The target is a DUF3889 domain-containing protein from Ammoniphilus.

Target sequence: MKNSPRFFPRTFLTCLLLIFVFTQSIYAQEQEPDYAKWGEAAIAEVKKQYPESQETDYEYLGRKRVSQTESQDTFEFRVTTGGQKKLVRAYVSFHPQTNKLVRVRLTEVQP

Starting minibinder: EEEEVEEELAGIDLDNLDDPENFSKLQKVIFRILLRNPGARGDPKVAKLIRIYNKNFAKFLAKRA

Backbone model:
Amino acid sequence: MKNSPRFFPRTFLTCLLLIFVFTQSIYAQEQEPDYAKWGEAAIAEVKKQYPESQETDYEYLGRKRVSQTESQDTFEFRVTTGGQKKLVRAYVSFHPQTNKLVRVRLTEVQP
Amino acid sequence: EEEEVEEELAGIDLDNLDDPENFSKLQKVIFRILLRNPGARGDPKVAKLIRIYNKNFAKFLAKRA
């Protein structure tokens, strides 16, 4: 029944492992801006407006600054819907300082 | 699927993403995967590619702008 002193070394190792796990989670959440989220916003809108579509291609056309409070990423998708291939251009507008989404606009363009 | 990801990564030099063409290929692979399955971001292999994309995107954008 006299095992109290031997708990500290194992408790130390367990606490170190838990601290390591927690720091990995926190580090992973804060490390990088999520630039991919604008492309994902465009994809979500394409799936919403073309729910039966099967996309076969993706192109990033670039970023333009529209104003001090609005930047725009442009993406282009080849979508197949109803057996027809369409070229859909997605304009993703966001606030460049807050990184909040402003709008997503889709336009069908002629191939 | 893991086989699909490896096939789409063929021909991409992930050690040379300073080359805009290699980065553009990575972009296309990531977003083709996400187009087919938007939930694929939860796949650890896809999440790793997205982290690589995010780490290099600002440099790629500066080279094109």
């Amino acid at each position: 029944m006299k095992n109290s002193p031997r708990f500290f070394p194992r408790t130390f190792l367990t606490c170190l492992l838990l601290i390591f796990v927690f720091t990995q989670s926190i580090y992973a959440q804060e490390q990088e801006p999520d630039y991919a989220k604008w492309g994902e916003a465009a994809i979500a809108e394409v799936k919403k407006q073309y729910p039966e579509s099967q996309e076969t291609d993706y192109e990033y056309l670039g970023r333009k600054r529209v104003s001090q409070t609005e930047s725009q990423d442009t993406f282009e998708f080849r979508v197949t819907t109803g057996g027809q291939k369409k070229l859909v251009r997605a304009y993703v507008s966001f606030h460049p300082q807050t990184n909040k989404l402003v709008r997503v606009r889709l336009t069908e363009v002629q191939p | 699927e893991e086989e699909e990801v490896e096939e789409e990564l063929a021909g991409i030099d992930l050690d040379n993403l300073d080359d805009p063409e290699n980065f553009s290929k990575l972009q296309k692979v990531i977003f083709r995967i996400l187009l087919r399955n938007p939930g694929a971001r939860g796949d650890p292999k896809v999440a790793k590619l997205i982290r690589i994309y995010n780490k290099n995107f600002a440099k790629f954008l500066a080279k094109r702008a």

All structures and binding effects here are model predictions, and experiments might show something different.

## Candidate 1

The template, meaning the best design so far, is initially the starting minibinder. In its second helix, Q27 rests against target Y58 and Y60, K28 forms a salt bridge with target E59, and F31 contacts target A36, G39, I43 and Y58. Should you expect Q27K, K28L and F31W together to boost binding?

No, expect a steep decline. The model finds no reliable binding position. Tryptophan may crowd the site and leucine cannot form a salt bridge, but the edits cannot be judged separately.

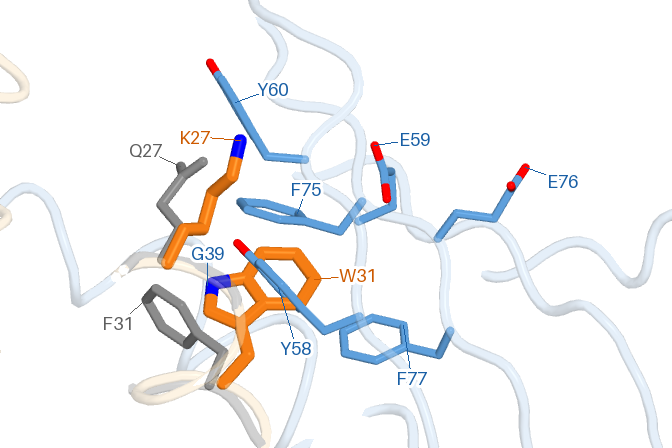
F31W and Q27K are overlaid on the template pose near target G39, Y58 and Y60, with old side chains gray, new ones orange and target residues blue. Each close-up shows one of several predicted models, with close polar atoms joined by dashes; only those that persist from model to model count as bonds in the text.

## Candidate 2

Binder Q27 lies against target Y58 and Y60, while R32 pairs with target D57. What would you expect from Q27F with R32Y?

Expect much weaker binding, with no dependable placement. Two aromatic rings may fit poorly where flexible polar side chains sat.

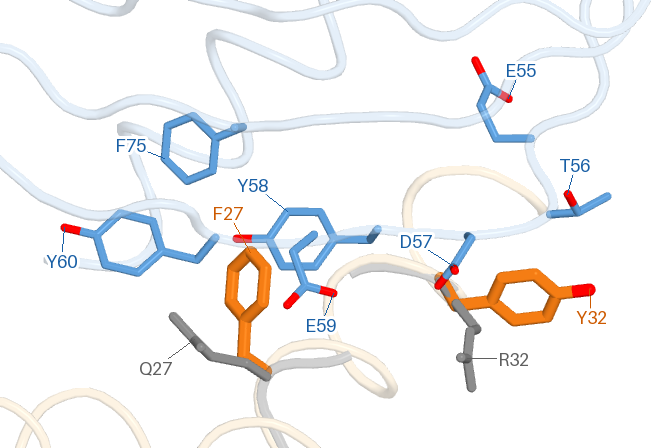
Q27F and R32Y are overlaid near target D57, Y58 and Y60.

## Candidate 3

Binder R41, in the third helix, forms salt bridges with target D34 and E40. What is the outcome of R41N combined with Q27I, beside the target tyrosines?

A large predicted reduction. The arrangement of the complex becomes uncertain. Short, neutral asparagine probably cannot serve both acids, though isoleucine may also contribute.

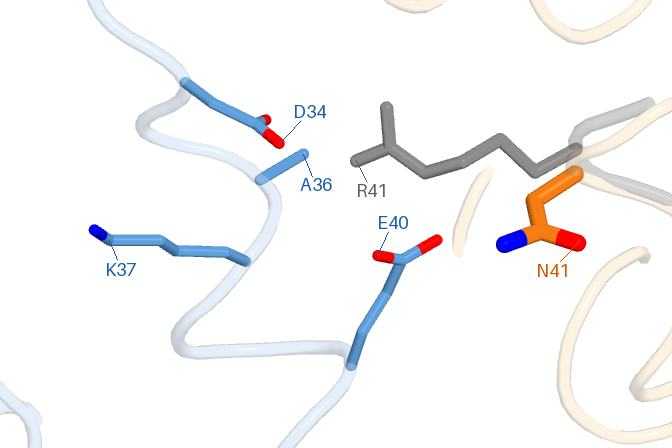
R41N is overlaid near target D34 and E40.

## Candidate 4

Binder L34 touches target E40, L35 contacts target I43 and F77, and R41 bridges target D34 and E40. Is the L34F, L35M, R41L variant an improvement over the template?

No, it is predicted to be a long step backward, without a trustworthy pose. Leaving the target's acids among hydrophobic side chains is a plausible cause.

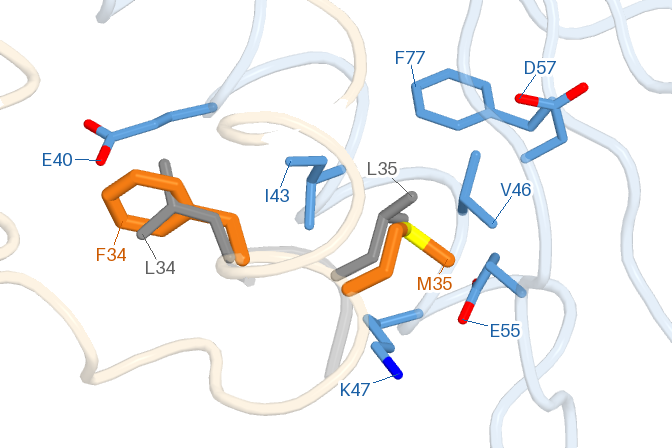
L35M and L34F are overlaid near target E40, I43 and F77.

## Candidate 5

Binder N54, in the fourth helix, hydrogen-bonds to target D34 and the backbone of target Y35 and A36. L35 sits against target I43 and F77. Should you expect L35A with N54Q to boost binding?

No, a sharp decline is likely, and the binder has no clear placement. Alanine offers less hydrophobic surface, and glutamine's extra carbon may misalign the hydrogen bonds.

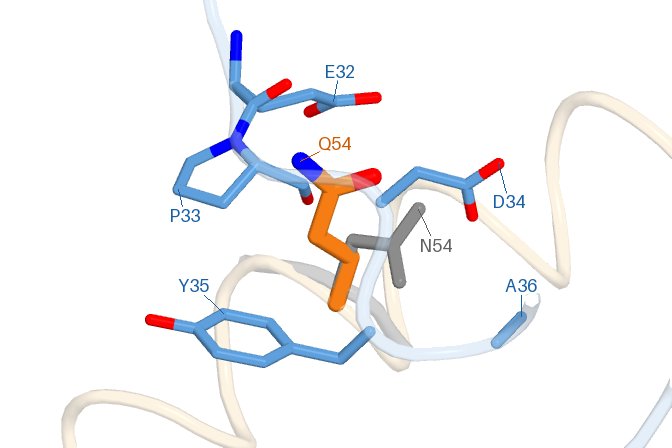
N54Q is overlaid near target D34, Y35 and A36.

## Candidate 6

Binder K28 pairs with target E59, whereas R51 has no lasting target contact. What would you expect if K28M and R51I were applied?

Expect far weaker binding. No convincing complex emerges. Both edits remove positive charge, which may matter against this acidic surface.

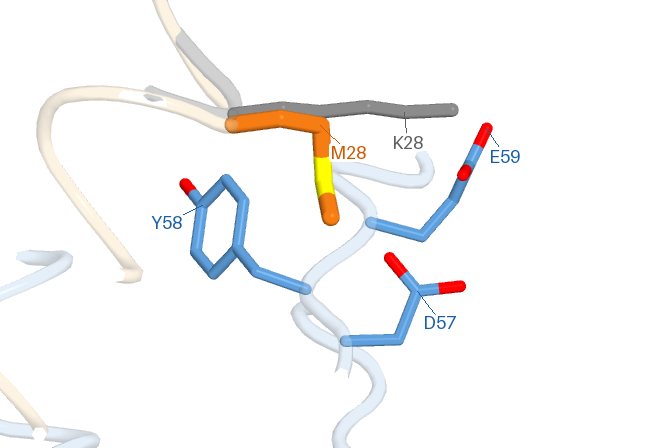
K28M is overlaid near target D57, Y58 and E59.

## Candidate 7

Binder F31 covers target A36, G39, I43 and Y58, L34 meets target E40, and F57 lies against target Y35 and Y60. What is the outcome of F31V, L34K and F57V?

A large predicted reduction, with the docking left unresolved. Valines probably cannot fill the space of two rings, whatever lysine might gain near target E40.

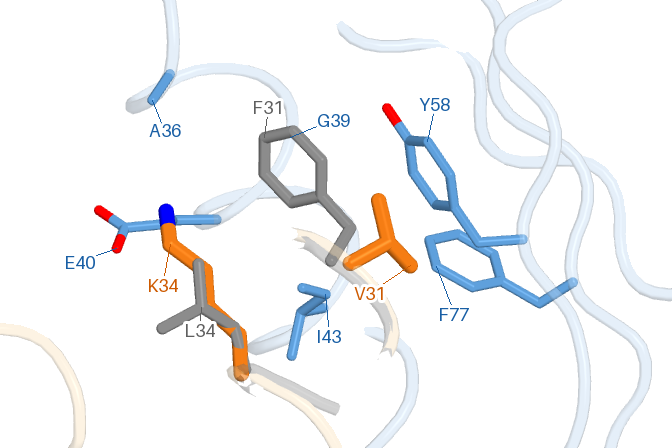
F31V and L34K are overlaid near target E40, I43 and Y58.

## Candidate 8

Binder Y53 rests on target Y35 and A36, L34 on target E40, and L35 on target I43 and F77. Does the L34D, L35M, Y53N variant improve on the template?

No, it is predicted to fall far behind, and its pose is unreliable. Aspartate may repel target E40, while asparagine gives up an aromatic surface.

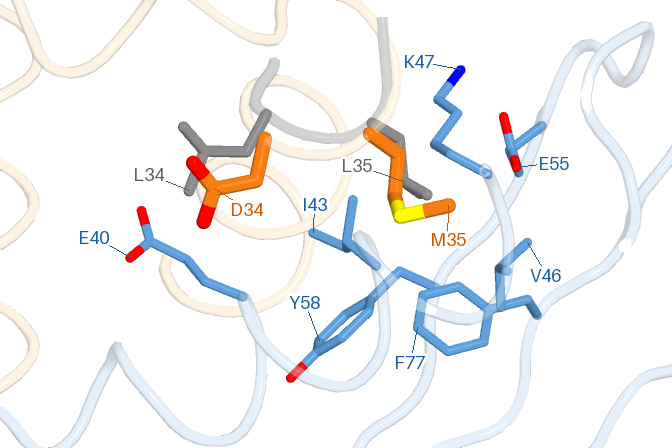
L35M and L34D are overlaid near target E40, I43 and F77.

## Candidate 9

Binder R51 has no stable partner, while N54 hydrogen-bonds to the target's D34–A36 stretch. Should you expect R51N with N54R to boost binding?

No, expect a major decline. The model cannot place this binder with confidence. Arginine could attract target D34 but may be too long to preserve the backbone hydrogen bonds.

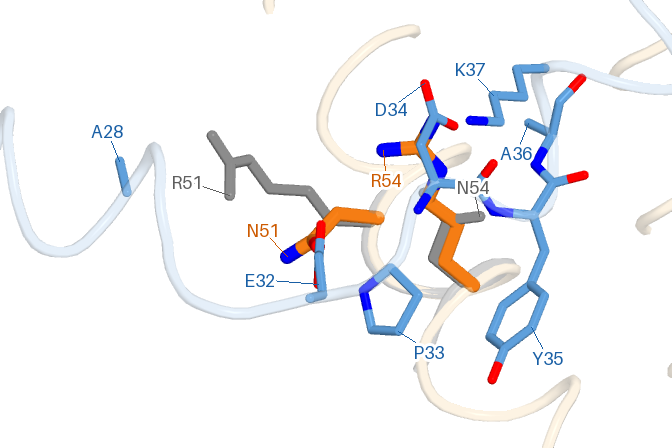
N54R and R51N are overlaid near target E32, D34 and Y35.

## Candidate 10

Binder F60 leans on target Y60, and R51 makes no persistent contact. What would you expect from R51H with F60L?

Probably much weaker binding, with no well-defined complex. Losing a ring or a positive charge might matter, but these few contacts do not explain so large a drop.

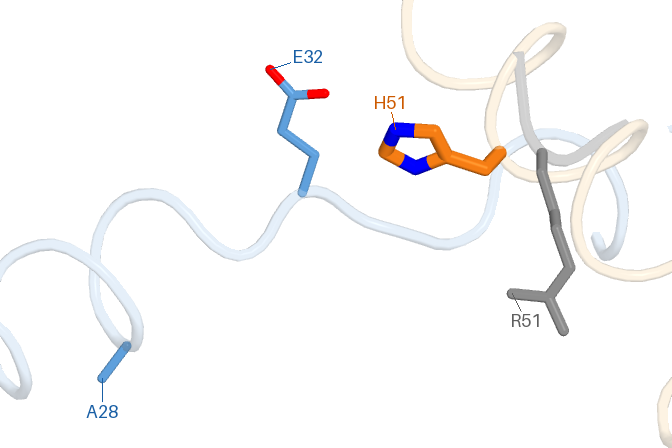
R51H is shown near target A28 and E32.

## Candidate 11

Binder N54 hydrogen-bonds to target D34, Y35 and A36, and A58 just grazes target Y35. What is the outcome of N54L with A58E?

A severe predicted reduction, leaving the placement in doubt. Leucine's side chain cannot hydrogen-bond, and glutamate may be unwelcome near the target's acidic loop.

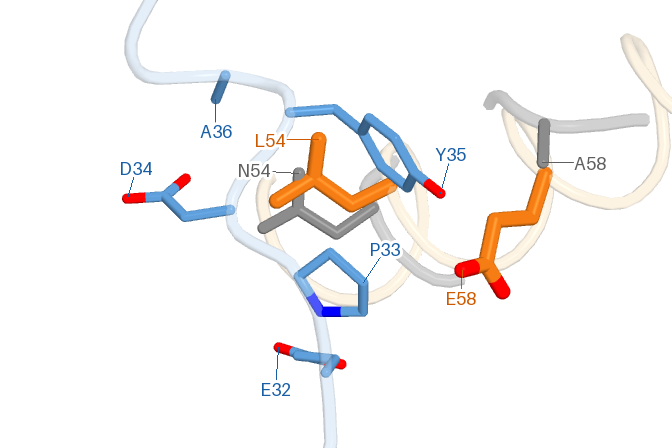
N54L and A58E are overlaid near target E32, D34 and Y35.

## Candidate 12

Binder L34 contacts target E40, A58 brushes target Y35, and L61 meets target Y60 and R63. Is the L34H, A58L, L61V variant an improvement?

No, it is a big step backward in the prediction. No credible pose appears. Leucine may crowd target Y35 while valine falls short of its partners, and histidine's role is unclear.

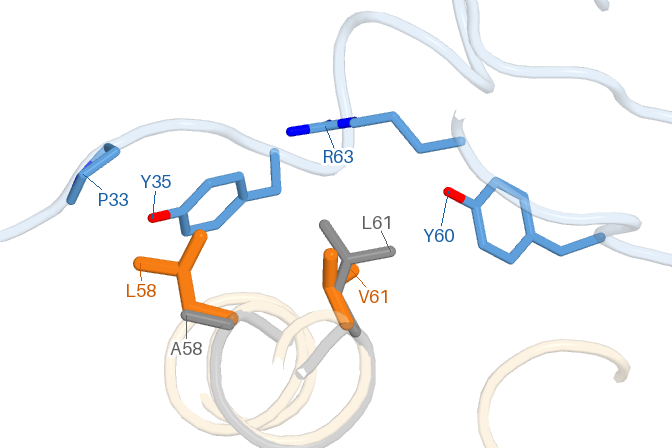
A58L and L61V are overlaid near target Y35, Y60 and R63.

## Candidate 13

Binder L35 contacts target I43 and F77, with a backbone hydrogen bond to target K47. P38, in the third helix, also touches that lysine. Should you expect L35F with P38L to boost binding?

No, expect a steep decline, with no settled binding position. Losing the rigid proline may reshape the junction between helices, although neither edit is tested alone.

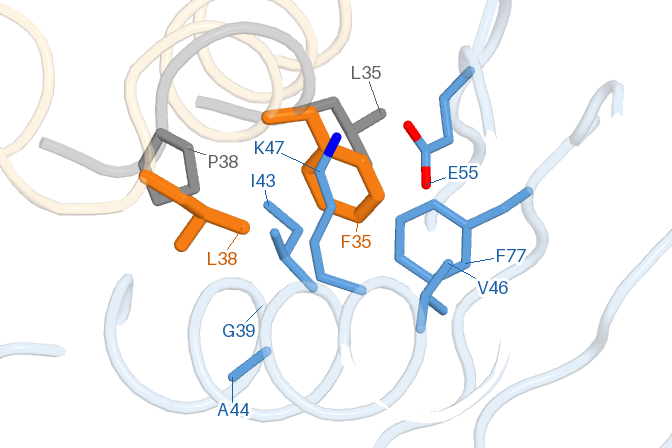
L35F and P38L are overlaid near target I43, K47 and F77.

## Candidate 14

Binder R51 lacks a regular partner, and R64, late in the fourth helix, only skims target Y60 and L61. What would you expect from R51K with R64M?

Expect stronger binding, probably. M64 now packs against target Y60, while K51 keeps the positive charge and still has no consistent contact. Methionine's flexible, nonpolar chain plausibly suits the ring, though the credit cannot be divided. Both edits enter the template.

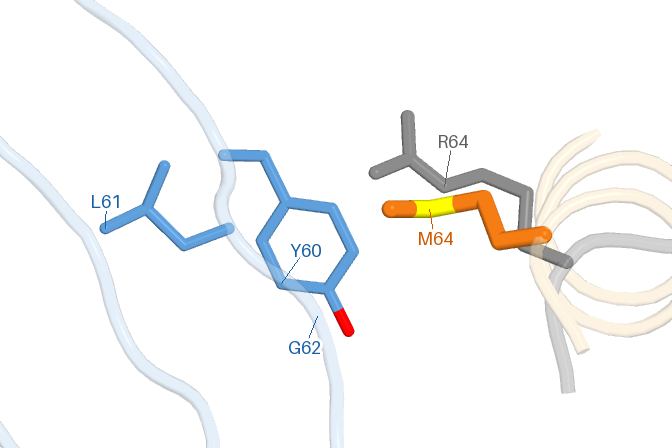
R64M is shown with target Y60, L61 and G62.

## Candidate 15

In the new template, binder L35 touches target I43, E55 and F77, and A58 has only glancing contact with target Y35. What is the outcome of L35F with A58P?

A predicted improvement. F35 retains leucine's contacts, including the backbone bond to target K47, and also packs against target V46, K47, S53, Q54 and V79. P58 settles against target Y35. Binder Q27 and K28 gain hydrogen bonds to target Y58, and K28 switches its salt bridge from target E59 to D57, which binder R32 releases.

The larger ring seems to fill the space between the target's helix and strands. Since L35F also appeared in candidate 13, that loss may reflect P38L or the older template. Both L35F and A58P are carried forward.

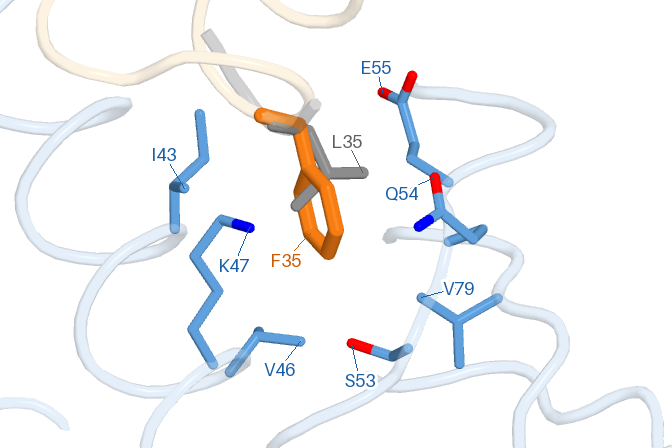
L35F is shown among target I43, V46, K47, E55 and V79.

## Candidate 16

Binder K28 now pairs with target D57 and contacts target Y58, while F57 lies against target Y35 and Y60. Does the K28H, F57E variant improve on the template?

No, it is predicted to be far worse. H28 keeps the contacts with target Y58 but loses the salt bridge. E57 still touches target Y35 and gains a salt bridge with target R63, but leaves target Y60. Binder Q27 also loses its hydrogen bond, and F35 its contact with target V79. The new charge pair apparently cannot repay these losses.

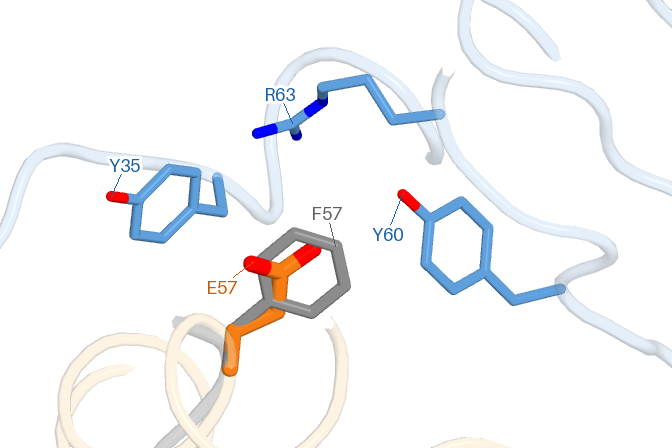
F57E is shown with target Y35, Y60 and R63.

## Candidate 17

Binder E1 and A65, at the chain ends, and R36, in the second helix, have no sustained target contacts. Should you expect E1S, R36E and A65Q to boost binding?

Yes, a boost is likely. None of the new residues holds a target contact either, so the contacts do not explain the gain. All three edits are kept.

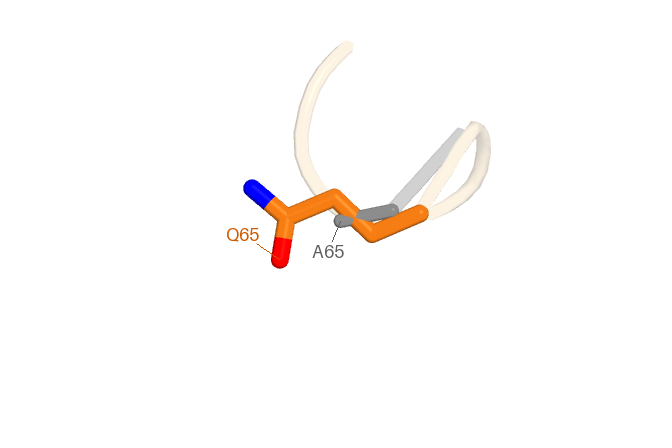
A65Q is shown, with no target residue close enough to draw.

## What the target wants

Candidate 17 is the best design overall, with a confidently modelled interface and far better predicted binding than the start. It carries E1S, L35F, R36E, R51K, A58P, R64M and A65Q.

Final sequence: SEEEVEEELAGIDLDNLDDPENFSKLQKVIFRILFENPGARGDPKVAKLIKIYNKNFPKFLAKMQ

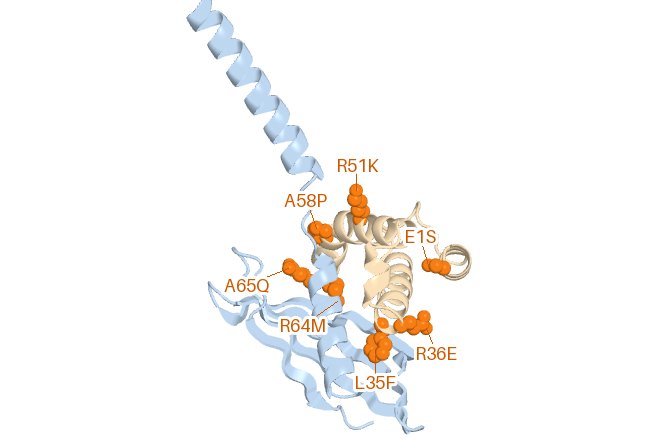
The final complex shows the target in pale blue, the binder in pale orange and side chains that differ from the start as orange spheres.

Because every candidate combines edits, preferences at single positions are inferences. The predictions favor phenylalanines at binder positions 31 and 35, covering the target surface around I43, Y58 and F77. They also favor aromatic or nonpolar side chains along the fourth helix, where binder Y53, F57, P58, L61 and M64 cover target Y35 and Y60.

Around this packing, the favored binder keeps L34 against target E40 and P38 against target K47. It places positive charges at K28 and R41, facing target D57, D34 and E40, and amides at Q27 and N54, hydrogen-bonding to target Y58 and the D34–A36 stretch.

The predictions disfavor combinations that shrink the aromatic side chains, remove those positive charges, replace N54 or P38, or put acids at binder positions 34, 57 or 58.